Nanobody design against a DUF7344 domain-containing protein

The nanobody covers a mostly helical surface of its target, a DUF7344 domain-containing protein. The surface joins residues near the two ends of the chain, with a hydrophobic middle, charged edges and an acidic tail alongside. All structures and outcomes here are computed, and none rests on a binding measurement.

Target sequence: MGTDQPPDTSAVFELLTDARRRYVLHHLRQSREPVDVDDLAEAIVEWEADSEPQVELDDVRAALYHVHLPKLDDASIVDFERGPGTVSLCGNLEVVEPYLEMTDDD

Starting nanobody: QVQLQESGGGLVQAGGSLRLSCAASGNVSSIDPMGWYRQAPGKEREFVAGIIRRLKLYADSVKGRFTISRDNAKNTVYLQMNSLKPEDTAVYYCAAYVNSDGQEYWGQGTQVTVSS

Numbering is sequential along each chain, without an antibody scheme. The nanobody's CDR2 lies against the target's F13, L16, Y99, M102 and T103, while CDR1 and CDR3 reach the target's T17, A19 and R22. Each trial makes one mutation in the baseline, the best design up to that point.

Trial 1 is L57D. The binder's L57, in CDR2, rests against the target's T9, V12, F13 and Y99. The variant's predicted affinity falls sharply, and leucine stays. No reliable bound arrangement emerges. Aspartate would have to shed water to sit among these largely nonpolar neighbours, with no positive charge to compensate, which probably explains the loss.

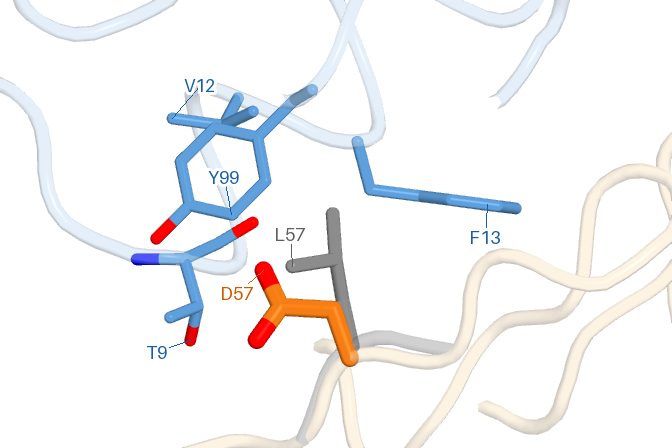
L57D laid onto the earlier pose, with the old side chain gray, the new one orange and the target's T9, V12, F13 and Y99 blue. In every panel, a dashed line is a polar contact in that particular model; the description keeps to bonds found in a majority of the models.

Trial 2, L57I, replaces the same leucine on the same patch. Against the target, the variant is predicted to perform on par with the baseline, which is retained. Isoleucine holds the target's T9, F13 and Y99 but loses V12, and the binder's F47 parts from T9. Hydrophobic character seems to matter more here than exact branching.

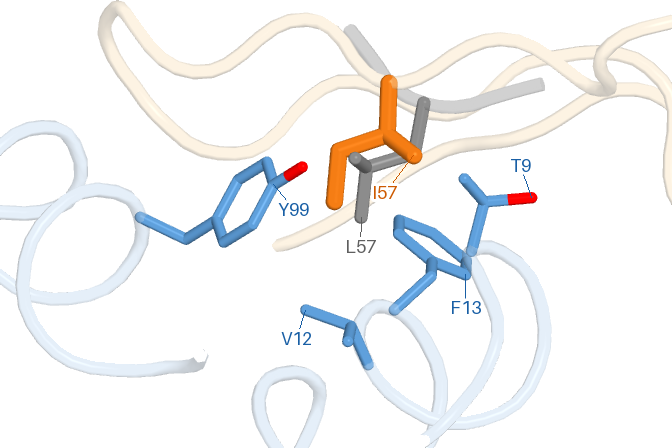
L57I beside the target's T9, V12, F13 and Y99.

Trial 3 is N99H, in CDR3. The binder's N99 touches the target's A19 and hydrogen-bonds to its R22. If tested, N99H should come out far behind the baseline, so it is dropped. The complex cannot be modelled with confidence. Histidine can also form hydrogen bonds, but its ring may be too large for the space asparagine occupies.

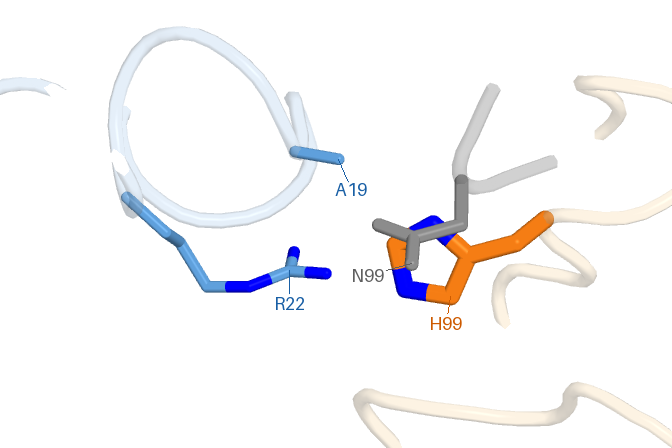
N99H near the target's A19 and R22.

Trial 4 is G50F. The binder's G50, in CDR2, only grazes the target's F13. Scoring G50F suggests much poorer binding, and glycine stays. The variant has no dependable position on the target. A likely reason is that the absence of a side chain leaves room for the target's F13, and a second ring would compete for that room.

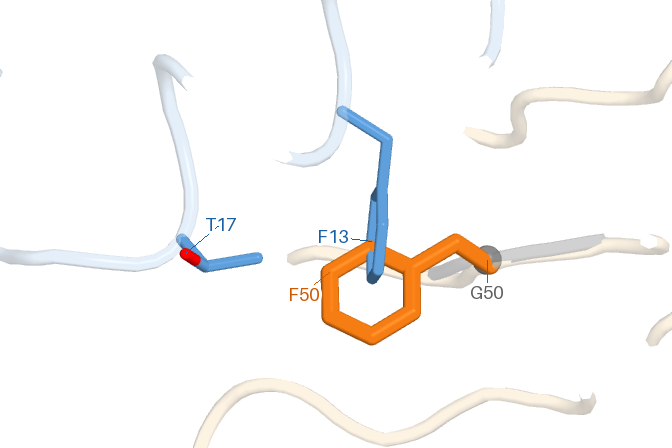
G50F laid onto the earlier pose, with the target's F13 and T17.

Trial 5 is I52W. The binder's I52, also in CDR2, sits against the target's F13, L16 and T103. Computed affinity decreases steeply, leaving the baseline as it is. No convincing complex forms in the prediction. Tryptophan is hydrophobic, but it is probably too broad to fit between the two target segments that isoleucine bridges.

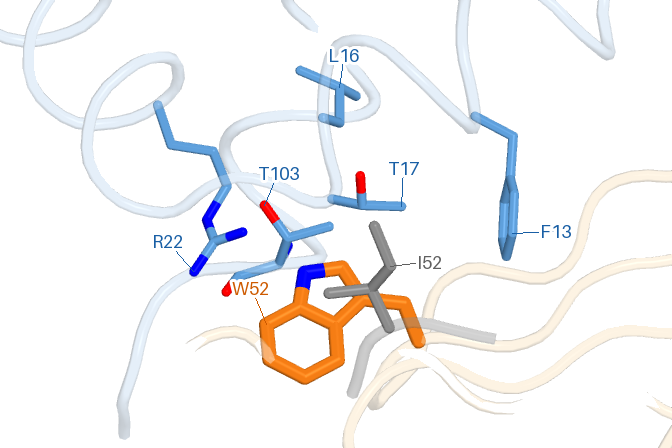
I52W among the target's F13, L16, T17, R22 and T103.

Trial 6 is P33A, in CDR1, where the binder's proline leans on the target's F13 and T17. The variant is predicted to perform better than the baseline and takes its place. Alanine keeps only T17, while the binder's I52 gains contact with T17 and its F47 loses T9. Removing the proline ring may let the neighbouring loops settle more comfortably on the helix, although the contacts alone do not establish this.

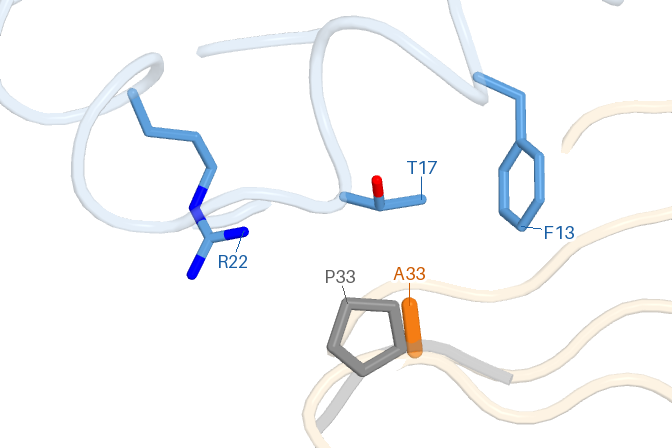
P33A with the target's F13, T17 and R22.

Trial 7 is R54Y. The binder's R54, in CDR2, brushes the target's M102 and D105. In a test, R54Y would be expected to trail the baseline, so arginine is kept. Tyrosine makes only glancing contact with M102. Elsewhere, the binder's F47 regains the target's T9, and its R53 moves away from the target's R22. The mutation removes a positive charge beside the acidic tail, which could matter even without close contact.

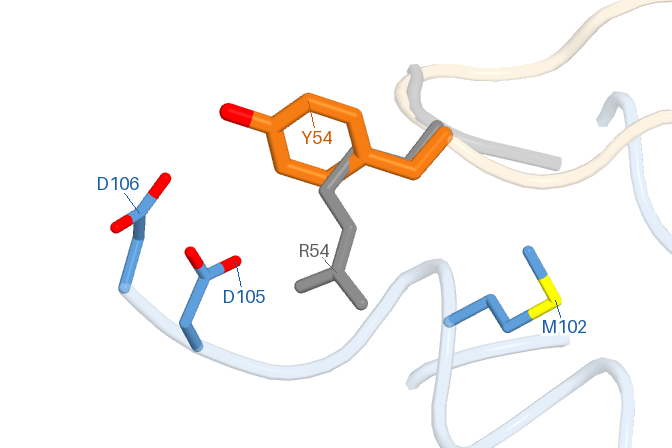
R54Y near the target's M102, D105 and D106.

Trial 8 is N99K. In the current baseline, the binder's N99 lies against the target's D18 and hydrogen-bonds to the backbone of A19. The calculation suggests far poorer binding, and the mutation is discarded. It yields no trustworthy placement. Lysine might pair with D18, but it is probably too long to reproduce the backbone bond, and the target's R20, R21 and R22 are nearby.

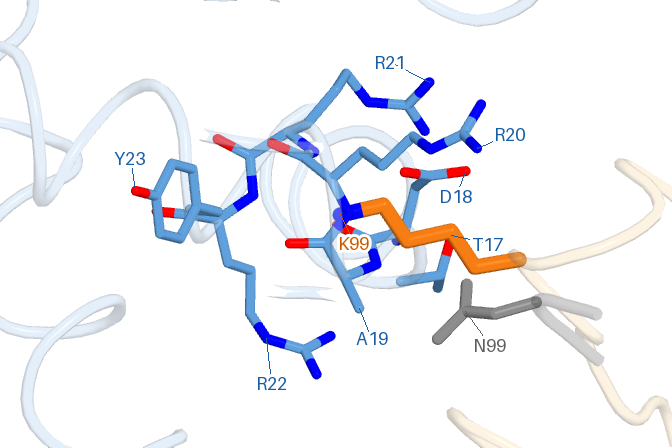
N99K laid onto the earlier pose, with the target's T17 through Y23.

Trial 9, R54P, replaces the binder's arginine that lightly touches the target's M102 and D105. Predicted affinity drops a long way, and the baseline stands. Proline does settle against M102, but the binder's I52 loses the target's T17 and T103, and its R53 draws away from R22. Besides removing the charge, as tyrosine does, proline restricts the backbone and may distort CDR2.

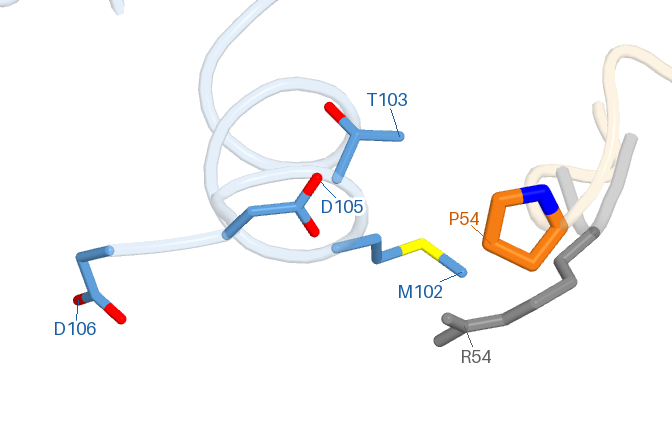
R54P beside the target's M102, T103, D105 and D106.

Trial 10 is N99E, at the binder's asparagine that meets the target's D18 and the A19 backbone. The variant is modelled as performing far worse than the baseline and is set aside. Its position on the target is unresolved. With histidine, lysine and glutamate all faring badly, excess size is a likelier common cause than charge.

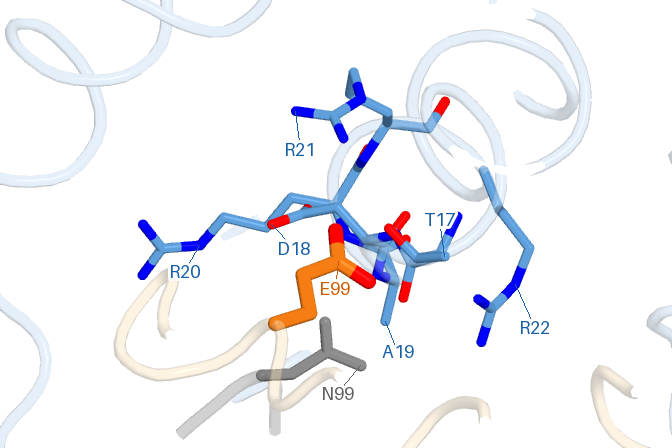
N99E laid onto the earlier pose, with the target's T17 through R22.

Trial 11 is V98D. The binder's V98, in CDR3, has no lasting contact with the target. If tested, V98D should come out ahead, and it becomes the baseline, carrying P33A with it. Aspartate makes no consistent contact either, so the interface does not explain the gain. An effect on the shape of CDR3, between the binder's contacting residues Y97 and N99, is possible.

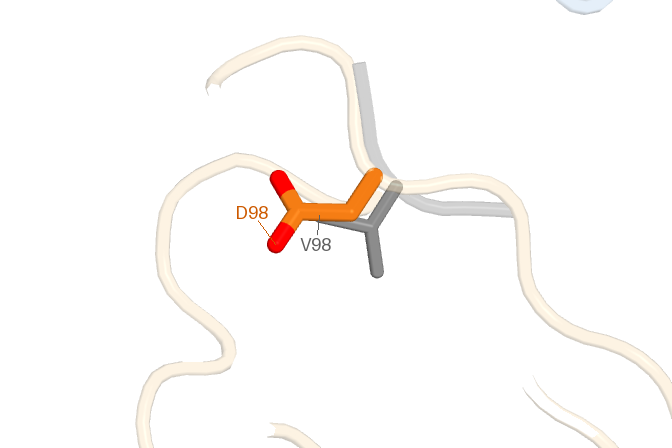
V98D, with no target residue close enough to be drawn.

Trial 12 is L55Y. The binder's L55, in CDR2, nestles against the target's Y99, M102 and T103. Scoring suggests poorer binding, so leucine remains. Tyrosine keeps Y99 and M102 but loses T103. The binder's I52 also loses T103, its R53 loses a salt bridge to the target's D105, and its R54 loses a backbone hydrogen bond to M102. The larger ring appears to lever the loop away from the end of the helix.

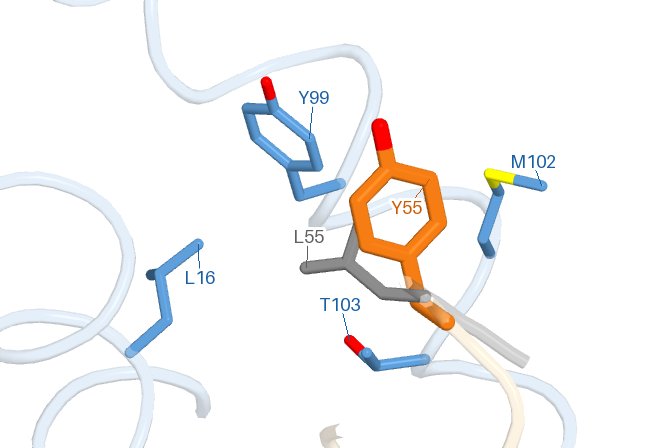
L55Y with the target's L16, Y99, M102 and T103.

Trial 13 is S100G. The binder's S100, in CDR3, just reaches the target's E52. Predicted affinity is maintained, and the baseline keeps serine. Glycine has no persistent contact with the target, which suggests that this light touch at the rim contributes little.

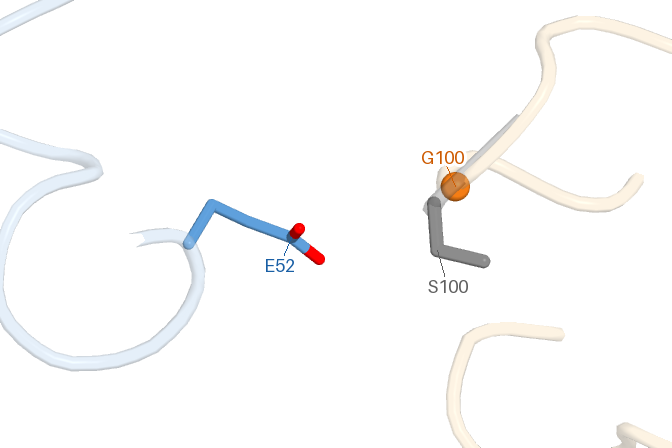
S100G near the target's E52.

Trial 14 is R53F. The binder's R53, in CDR2, lies on the target's T103 and forms a salt bridge with D105, but it is also near the like-charged R22. The variant is predicted to perform worse than the baseline and is not adopted. Phenylalanine rests on the target's T103 and D104, with neither the bridge nor the repulsion. A bulky nonpolar ring may be a poor match for this polar, acidic edge.

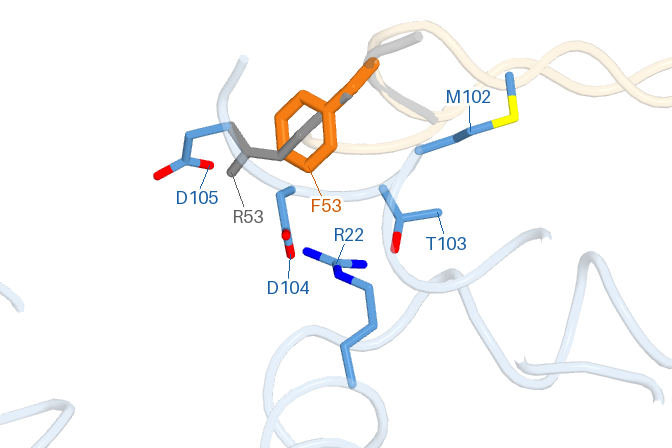
R53F among the target's R22, M102, T103, D104 and D105.

Trial 15, R53G, removes that same binder side chain from beside the target's T103, D105 and R22. If tested, it should finish level with the baseline, which keeps arginine. Glycine only skims the target's M102, T103 and D104, while the binder's L55 gains a backbone hydrogen bond to M102. The salt bridge thus looks dispensable, perhaps because the new bond and relief from R22 offset it. This also points to the ring itself as phenylalanine's problem.

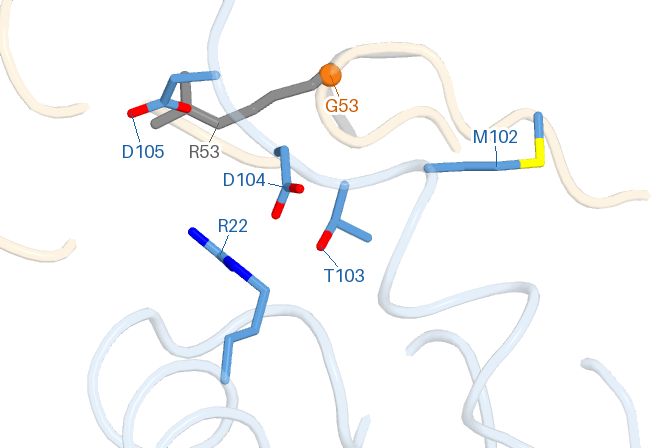
R53G with the target's R22, M102, T103, D104 and D105.

Trial 16 is Y97I. The binder's Y97, in CDR3, lies against the target's T17. The modelling suggests poorer binding, and tyrosine stays. Isoleucine still touches T17, so a change of partners does not account for the result. The flat ring may cover the helix better or help support CDR3.

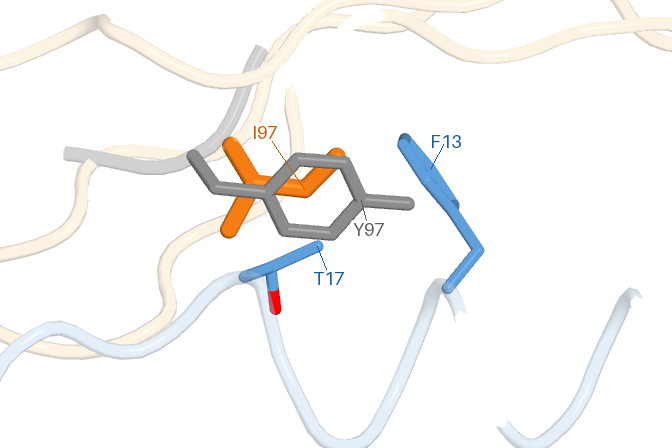
Y97I beside the target's F13 and T17.

Trial 17 is N99D. The binder's N99 now touches the target's A19 and hydrogen-bonds to its backbone. Computed affinity is about unchanged, and asparagine is retained. Aspartate preserves both interactions, despite bringing its charge near the target's D18. It closely matches asparagine in size and shape, whereas glutamate has the same charge and one more carbon. This supports the inference that the site selects a short hydrogen-bond acceptor.

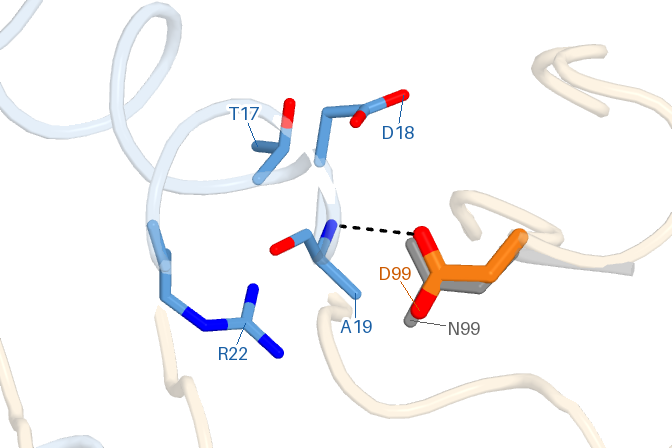
N99D with the target's T17, D18, A19 and R22.

Trial 18 is I52E. The binder's I52 by now contacts the target's F13, L16, T17 and T103. The variant is predicted to perform far worse than the baseline, so isoleucine is kept. No credible binding mode is found. Burying a carboxylate in this mostly nonpolar spot is likely costly, and the tryptophan result suggests that size is constrained as well.

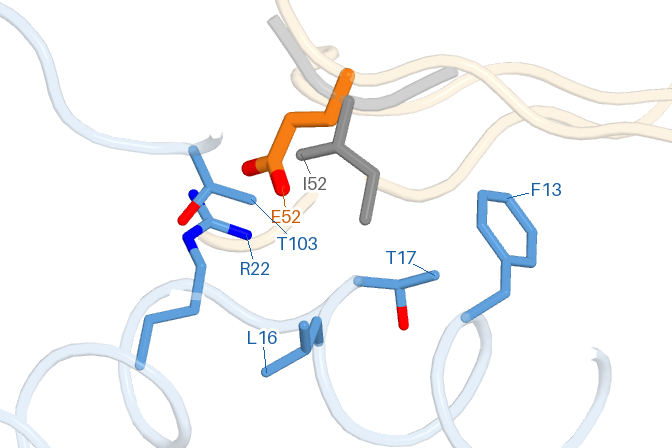
I52E laid onto the earlier pose, with the target's F13, L16, T17, R22 and T103.

The best design overall carries P33A and V98D. It is predicted to bind far better than the starting nanobody, though confidence in its modelled interface is only moderate.

Final nanobody: QVQLQESGGGLVQAGGSLRLSCAASGNVSSIDAMGWYRQAPGKEREFVAGIIRRLKLYADSVKGRFTISRDNAKNTVYLQMNSLKPEDTAVYYCAAYDNSDGQEYWGQGTQVTVSS

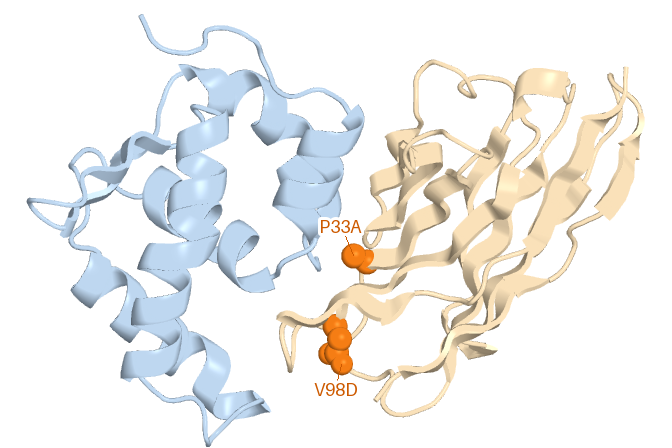
The final complex, with the target pale blue, the binder pale orange and the side chains changed by P33A and V98D as orange spheres.

The predictions favor a binder that covers the target's hydrophobic patch with medium-sized aliphatic side chains from CDR2. The binder's I52 spans the target's F13, L16, T17 and T103, its L55 meets Y99, M102 and T103, and leucine or isoleucine at binder position 57 covers T9, F13 and Y99. Close to the target's F13 and T17, they favor glycine over phenylalanine at binder position 50, alanine over proline at 33 and tyrosine over isoleucine at 97.

At the edges, they favor a short asparagine or aspartate at binder position 99 for the target's A19 backbone, and arginine at 54, which in the final model forms a salt bridge with the target's D106. Aspartate is preferred to valine at binder position 98 for reasons that remain unclear, while 53 and 100 tolerate glycine. The binder's D32, Y37 and F47 meet the target's R22, E14 and F13 respectively, but their importance is untested. The changes to avoid in the binder, on these predictions, are acidic residues at 52 or 57, large rings at 50, 52, 53 or 55, proline or tyrosine at 54, and larger side chains at 99.